User: The target is an HTH arsR-type domain-containing protein.

Target sequence: MDSNYMKYAEVSEILKVMAHPIRLCVIKGLLETGSCNVSHMQQCLNIPQSTLSQHLQKLKAAGIIKGMRNGVEINYKVCNELVIDLVNALFK

Starting binder: SPELAKAALAFLDALRGGSPEEIREAASDFLDAVDRYFEEAEEEDEDDEEAREVMFEMTKGMLINNGVIESDEEFDEIVERYRRRRQ

The two are predicted to dock like this:
């Protein structure tokens, strides 16, 4: 048993943040494409851009995704191994 | 919550190398921890009910994907396992 309780607190937050239909769809989509910008995600999700941005901020704050500079755009990718493992168990 | 995190990690471990019964037990423990986590939340988030439901559906999907269950009835048995312990 790992005695690092800070790691356990992080895992609980990650689970809560990914347990939302829109955020789970974002995570799955990012894993399928490798990375994606906001415009492409919005094409698939049919939600207001401001709503998508709020969900992306929650995912970023929890350490589930990270932004990568690409000129004037930011592409996001999944950067959390627990999340990758959970999605792979869920979707193949 | 440390209990939720420990149960989640144990469930992932079981999915990777456990027997079907070990996976069922770990899944039951995880769902118990999910219910306790949301019952004990101090903050009433309007998404809490939805989050709990998503975690239950995710768990069912993982069990089906890994060949541990094939039906909703089998999933219900896993849920009932921890609920009987609470009684």
């Amino acid at each position: 048993m790992d005695s690092n309780y800070m790691k356990y607190a992080e895992v609980s937050e990650i689970l809560k943040v990914m347990a939302h239909p829109i955020r789970l769809c974002v995570i799955k989509g990012l894993l399928e494409t490798g990375s994606c910008n906001v415009s492409h995600m919005q094409q698939c999700l049919n939600i207001p851009q401001s709503t998508l941005s709020q969900h992306l901020q929650k995912l970023k704050a929890a350490g589930i995704i990270k932004g990568m500079r690409n000129g004037v755009e930011i592409n996001y990718k999944v950067c959390n191994e627990l999340v990758i493992d959970l999605v792979n168990a869920l979707f193949k | 919550s440390p209990e939720l995190a420990k149960a989640a990690l144990a469930f992932l471990d079981a999915l990777r190398g456990g027997s079907p019964e070990e996976i069922r037990e770990a899944a039951s423990d995880f769902l118990d921890a999910v219910d306790r986590y949301f019952e004990e939340a101090e903050e009433e988030d309007e998404d809490d009910e939805e989050a709990r439901e998503v975690m239950f559906e995710m768990t069912k999907g993982m069990l089906i994907n890994n060949g541990v269950i094939e039906s909703d009835e089998e999933f219900d048995e896993i849920v009932e396992r921890y609920r009987r312990r609470r009684q």

Advisor: Every structure and effect described here comes from a computed prediction of the interface, not from measurement.

User: Does changing the binder's Glu50 to Trp and Asn65 to Trp weaken predicted binding?

Advisor: Yes, it is predicted to be far weaker. In the starting design, both sit in helix 3: Glu50 rests against target Pro21, and Asn65 grazes target residues Ala89 to Lys92. The variant has no reliable pose. The bulky rings may not fit, but neither change can be blamed alone.

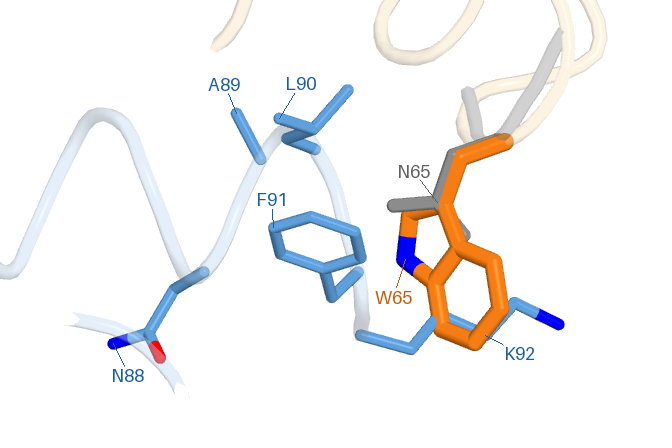
Asn65 to Trp overlaid on the earlier pose near target Asn88 to Lys92, with the old side chain gray, the new one orange and target residues blue. Dashes in these pictures mark polar contacts in a single prediction; a bond that most other predictions lack is treated as absent in the text.

User: Does Ala8 to Leu lose or gain predicted affinity relative to the starting design?

Advisor: It gains predicted affinity and becomes the current lead. Ala8, in helix 1, only brushes target Leu15, while leucine lightly touches Val11, Leu15 and Leu86. Binder Phe30 also settles against Leu15, though binder Leu12 leaves target Asp85. The longer side chain probably fills a hydrophobic space better.

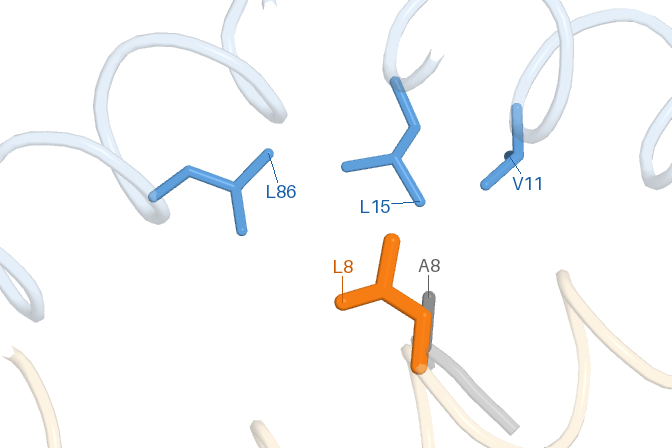
Ala8 to Leu beside target Val11, Leu15 and Leu86.

User: Does Ala51 to Met undermine what the current lead does well?

Advisor: Yes, it severely undermines predicted binding. Ala51, in helix 3, just reaches target Ala19, and with methionine no dependable pose emerges. So light a contact can look like spare room, but this result suggests that a long side chain does not fit.

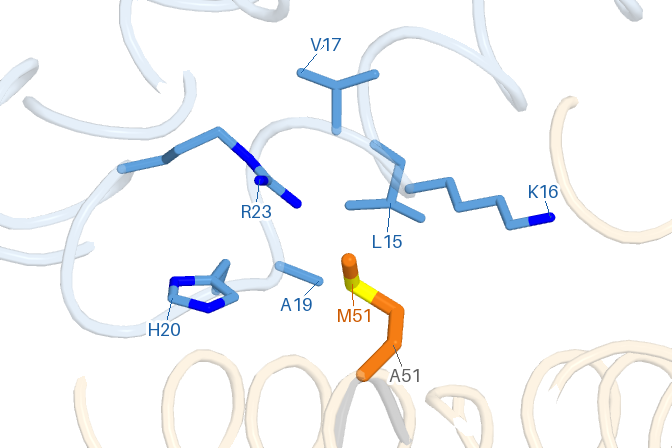
Ala51 to Met overlaid on the earlier pose near target Lys16, Ala19 and His20.

User: With Pro2 to Phe and Val54 to Leu, is the binder predicted to be tighter or looser?

Advisor: Much looser, by prediction. In the current lead, Pro2 skims target Tyr8 from helix 1, and Val54 sits against target Ala19 and Pro21 from helix 3. The variant cannot be placed with confidence. Either larger side chain could be crowding the interface.

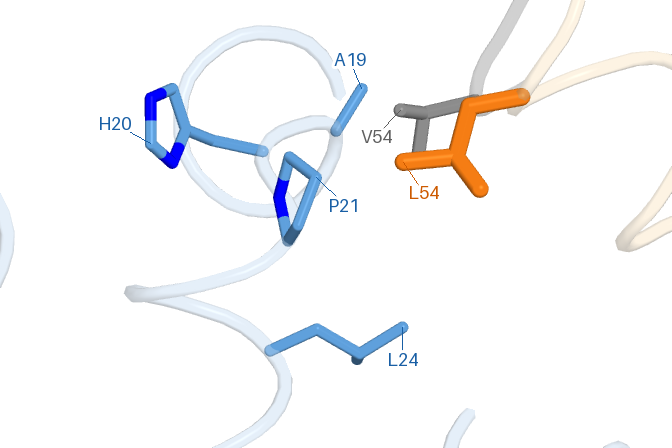
Val54 to Leu near target Ala19, His20, Pro21 and Leu24.

User: Do Leu12 to Val and Met55 to Ile make a weaker binder in the prediction?

Advisor: Not weaker, just about equivalent in the prediction, so the current lead stays. Valine loosens Leu12's packing against target Leu86 to a light touch on Leu82 and Leu86. Isoleucine keeps Met55's contacts with target Leu15 and Ala19, while binder Asn65 slips off target Lys92. These hydrophobic swaps appear to be tolerated together.

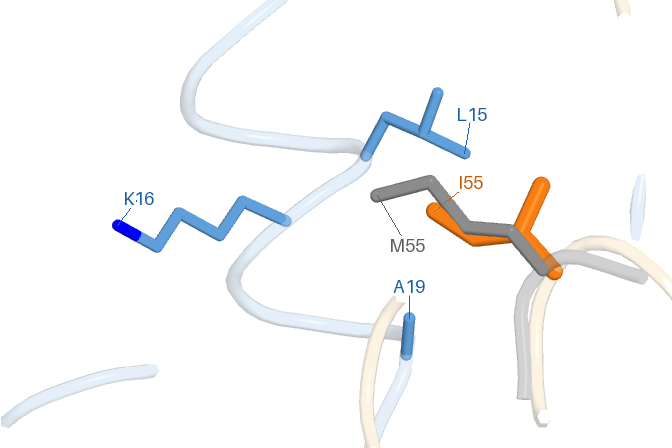
Met55 to Ile beside target Leu15, Lys16 and Ala19.

User: Is affinity expected to fall or rise with Ala5 to Leu and Leu12 to Asn?

Advisor: It is expected to fall sharply. In helix 1, Ala5 nestles against target Tyr8 and Val11, and Leu12 against target Leu86. The variant has no credible pose. Leucine may overfill the first site, and polar asparagine may suit the second poorly.

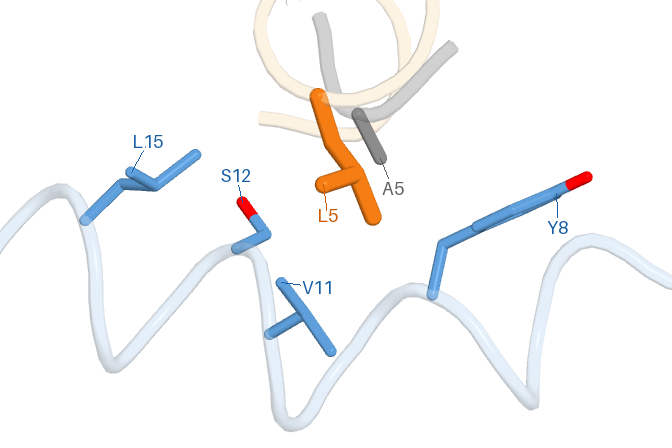
Ala5 to Leu near target Tyr8, Val11, Ser12 and Leu15.

User: Do Glu50 to Thr and Asn65 to Tyr undercut the current lead?

Advisor: Yes, predicted binding suffers badly. In the current lead, Glu50 lies against target Pro21, while Asn65 hydrogen bonds to the target's Ala89 backbone and, through its own backbone, to Lys92. The variant's placement is uncertain. An aromatic ring again replaces Asn65's small amide, a plausible cause, though position 50 also changes again.

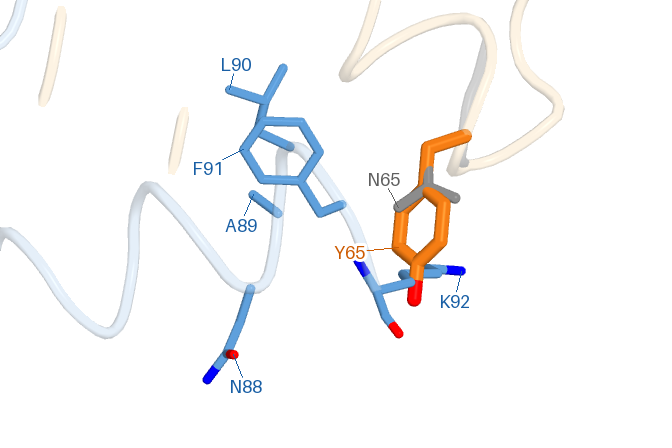
Asn65 to Tyr overlaid on the earlier pose near target Asn88 to Lys92.

User: Is Pro2 to Ile modelled as tighter or looser?

Advisor: Neither; modelled affinity roughly matches the current lead, and the change is not kept. Proline hardly reaches target Tyr8, whereas isoleucine packs against Tyr5 and Tyr8. Extra contact at this tip of the binder does not necessarily help.

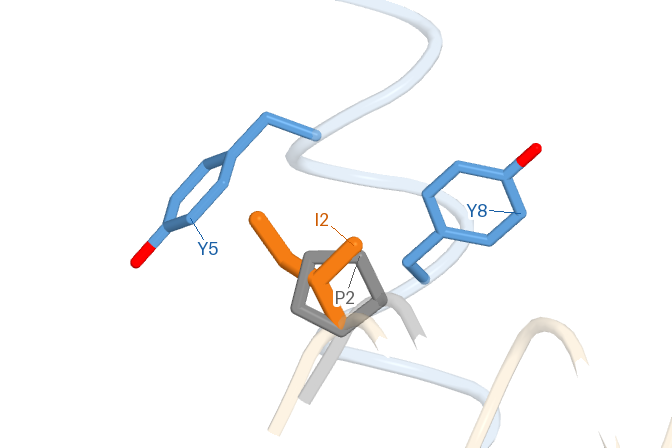
Pro2 to Ile beside target Tyr5 and Tyr8.

User: Would Ala5 to Leu with Met55 to Ser weaken predicted binding?

Advisor: Yes, it is predicted to be much weaker. Ala5 normally meets target Tyr8 and Val11, and Met55 covers target Leu15 and Ala19, but the variant finds no convincing pose. Leucine at position 5 is again suspect, although small, polar serine also removes hydrophobic bulk that isoleucine preserves.

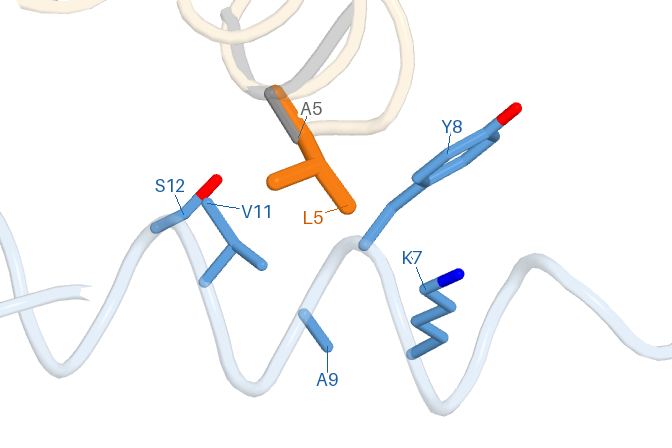
Ala5 to Leu overlaid on the earlier pose near target Tyr8, Val11 and Ser12.

User: Do Pro2 to Ala and Glu50 to Ile lose or gain computed affinity?

Advisor: They gain computed affinity, and both enter the current lead. Alanine packs against target Tyr8, which proline only skims. Position 50 moves from target Pro21 to His20, whose ring may suit a nonpolar neighbor. Binder Asn65 loses its hold on target Lys92. The benefit cannot be assigned to either change alone.

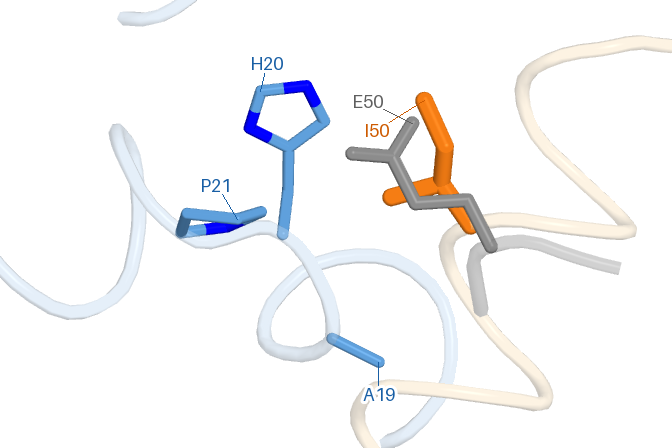
Glu50 to Ile beside target Ala19, His20 and Pro21.

User: Do Lys6 to Ile and Asp47 to Glu undermine the current lead?

Advisor: No, they build on its predicted binding, and both are carried forward. Isoleucine keeps Lys6's packing against target Tyr8. In helix 3, Asp47 forms a salt bridge with target Lys58, and the longer glutamate reaches Arg23 as well. Binder Asn65 regains target Lys92, while binder Met58 leaves target Leu90. Better charge pairing may contribute, but it is not tested separately.

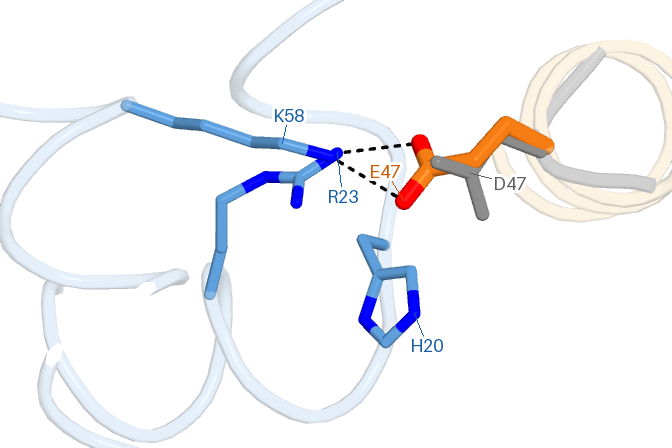
Asp47 to Glu near target His20, Arg23 and Lys58.

User: Is predicted binding tighter or looser with Leu9 to Met and Asn65 to Asp?

Advisor: Far looser in the prediction, despite new packing by binder Leu8 and Met58. Methionine loses Leu9's contact with target Tyr8. Aspartate gives up Asn65's hydrogen bond to the target's Ala89 backbone and its packing on Lys92, only brushing Leu90. Unlike asparagine, aspartate cannot donate a hydrogen bond to a backbone carbonyl, which may explain part of the drop.

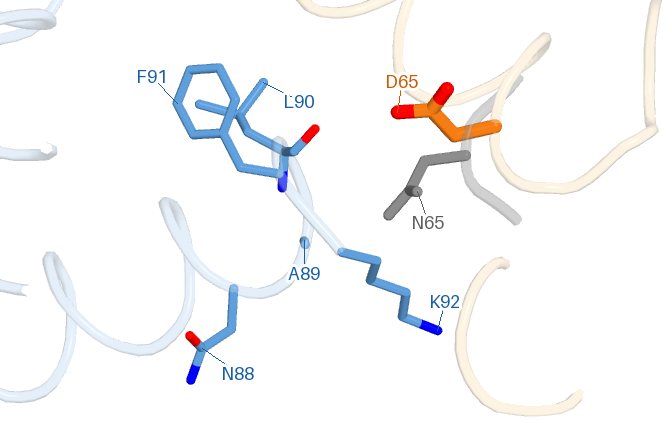
Asn65 to Asp near target Asn88 to Lys92.

User: Are Leu4 to Ile and Ala5 to Val expected to weaken binding?

Advisor: Yes, it is expected to weaken greatly. Position 4 trades packing on target Leu15 for a faint touch on Ser12. Valine keeps Ala5's contacts with target Tyr8 and Val11 and adds Ser12, but binder Leu9 loses Tyr8. Binder Met58 and Asn65 gain contact with target Leu90, yet the branched side chains may seat helix 1 less well.

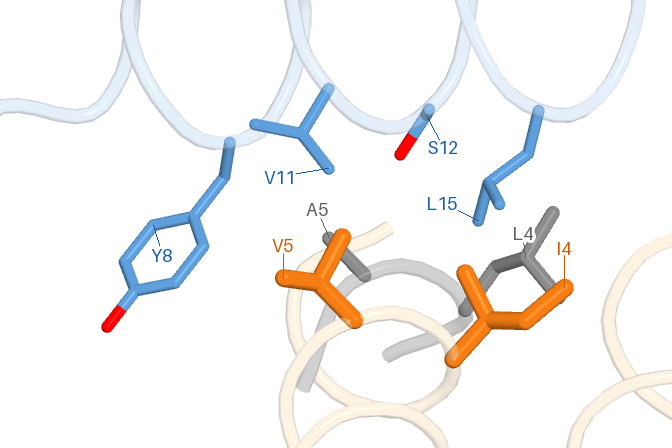
Ala5 to Val and Leu4 to Ile near target Tyr8, Val11, Ser12 and Leu15.

User: Does predicted affinity drop or climb with Glu47 to Pro and Ala51 to Leu?

Advisor: Predicted affinity drops steeply. Glu47 pairs with target Arg23 and Lys58, and Ala51 lies lightly against target Lys16 and Ala19; the variant yields no trustworthy pose. Proline removes the charge and may disturb helix 3, while leucine, like methionine, may be too large for position 51.

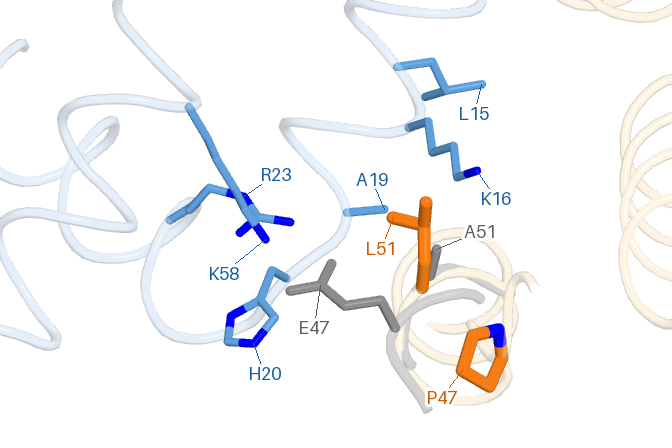
Ala51 to Leu and Glu47 to Pro overlaid on the earlier pose near target Lys16, Ala19, Arg23 and Lys58.

User: Do Ser1 to Asn and Glu47 to Lys erode what the current lead does well?

Advisor: Yes, they heavily erode predicted binding. Ser1, at the binder's N-terminus, hydrogen bonds to target Ser12, and Glu47 bridges to target Arg23 and Lys58. The variant's pose is unresolved. Lysine would face like charges, so repulsion is a reasonable guess, though Asn1 may contribute.

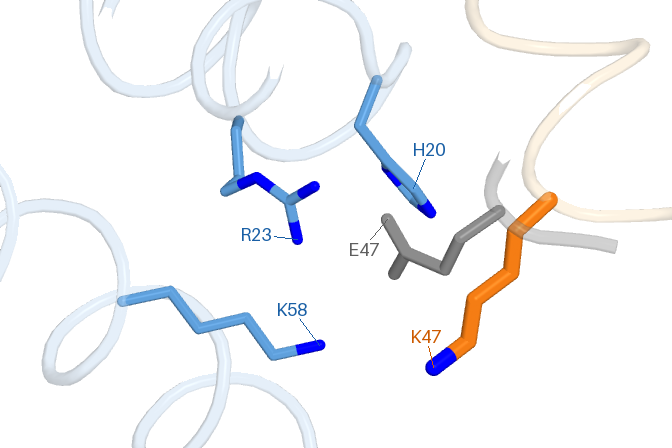
Glu47 to Lys near target His20, Arg23 and Lys58.

User: Do Ala41 to Leu and Val54 to Thr give a tighter or looser predicted complex?

Advisor: A tighter predicted complex, which becomes the current lead. Position 41, in a loop, has no lasting target contact either way. Threonine, close to valine in size, keeps target Ala19 and exchanges Pro21 for His20. Binder Tyr37 now packs and hydrogen bonds with target Lys16, and binder Met58 reaches Ala19. The interface may settle more snugly, but either change could be responsible.

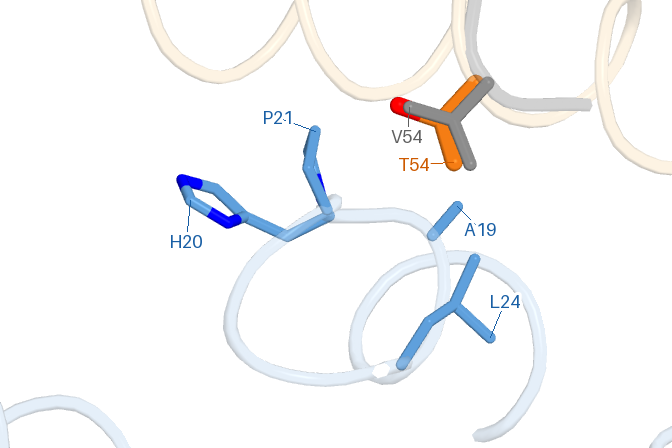
Val54 to Thr near target Ala19, His20, Pro21 and Leu24.

User: Does Ala5 to Met make a weaker binder, as modelled?

Advisor: Yes, it is modelled as far weaker. Methionine keeps alanine's contacts with target Tyr8 and Val11, but binder Ile6 loses Tyr8, binder Leu8 loses Leu15, and binder Tyr37 loses its hydrogen bond to Lys16. This change stands alone, so it strengthens the inference that bulk at position 5 pushes neighboring contacts apart.

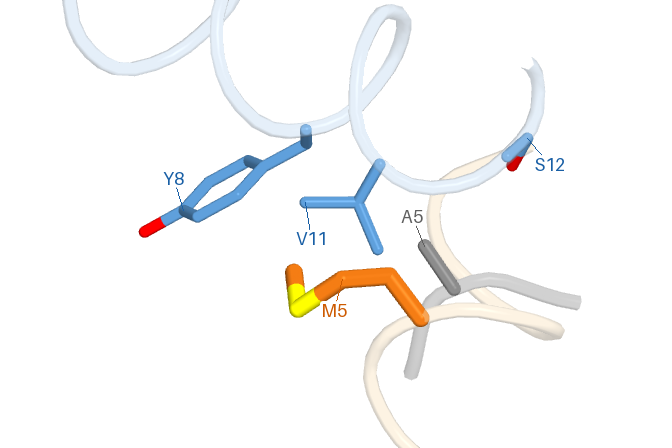
Ala5 to Met beside target Tyr8, Val11 and Ser12.

User: Do Ser1 to Ile and Ile6 to Glu cost or add predicted affinity?

Advisor: They cost a great deal of predicted affinity. Position 1 keeps its backbone hydrogen bond to target Ser12 and adds packing on Ala9. Glutamate retains Ile6's contact with target Tyr8 and adds a hydrogen bond to it. The contacts do not explain this loss.

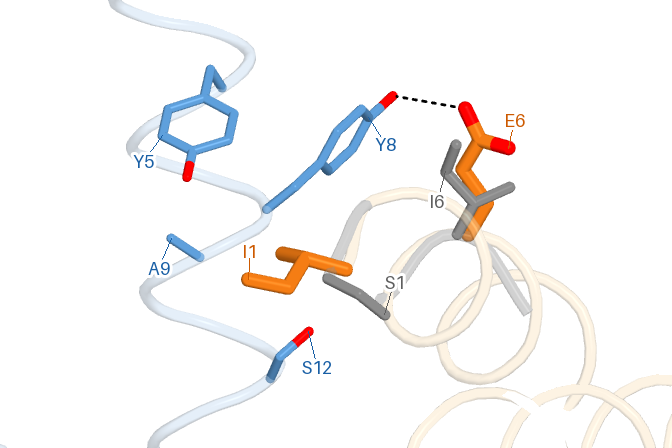
Ser1 to Ile and Ile6 to Glu near target Tyr5, Tyr8, Ala9 and Ser12.

User: Do Ala5 to Gly and Ala51 to Thr undermine the current lead?

Advisor: No, they improve its predicted binding, and both are kept. Glycine only brushes target Tyr8, Val11 and Ser12, relaxing alanine's packing, while threonine retains Ala51's light touch on target Lys16 and Ala19. Binder Leu8 and Leu9 now pack against target Val11, and Asn65 against Phe91, although binder Ala2 leaves Tyr8 and Asp48 loses its salt bridge to Lys16. Glycine may let helix 1 sit closer, but its share of the gain is unknown.

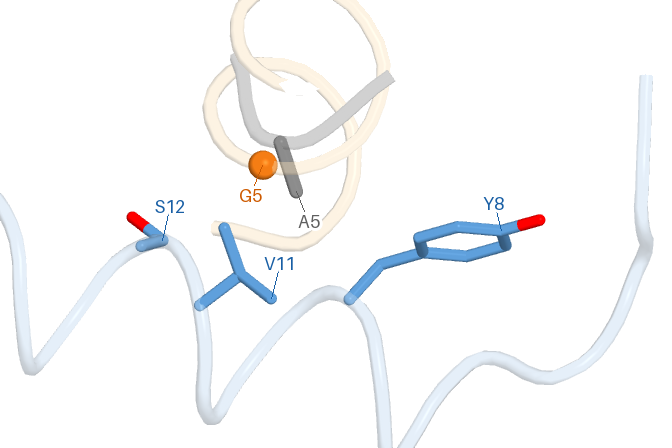
Ala5 to Gly near target Tyr8, Val11 and Ser12.

User: Which design is best overall?

Advisor: This latest variant, which has a confidently modelled interface and is predicted to bind far better than the starting design.

Final binder: SAELGIALLAFLDALRGGSPEEIREAASDFLDAVDRYFEELEEEDEEDEITRETMFEMTKGMLINNGVIESDEEFDEIVERYRRRRQ

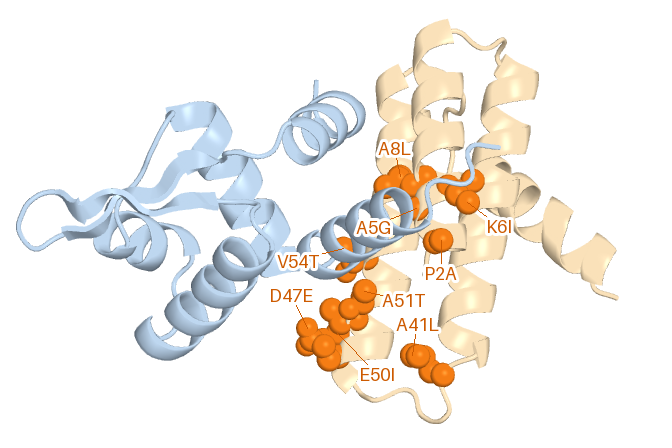
The whole final complex, with the target pale blue, the binder pale orange and side chains that differ from the start as orange spheres.

User: What does this target want from a binder?

Advisor: The predictions favor a hydrophobic face. Binder Leu4, Leu8, Leu9, Leu12 and Phe30 cover target Tyr8, Val11, Leu15 and Leu86, while Met55, Met58 and Met62 span target Leu15, Ala19, Leu24, Ala89 and Leu90. Ile50 and a compact Thr54 meet target His20.

Around that face, they favor matched polar groups: binder Glu47 opposite target Arg23 and Lys58, Tyr37 at Lys16, Ser1 at Ser12, and the Asn65 and Asn66 amides at the Ala89 backbone.

They also favor small side chains, with glycine or alanine at binder position 5 and alanine or threonine at 51. Avoid bulk at these sites, where methionine alone sharply lowers predicted binding. Replacing Asn65, removing the negative charge at 47 and putting polar residues at 12 or 55 also look unfavorable, though that evidence comes only from paired changes.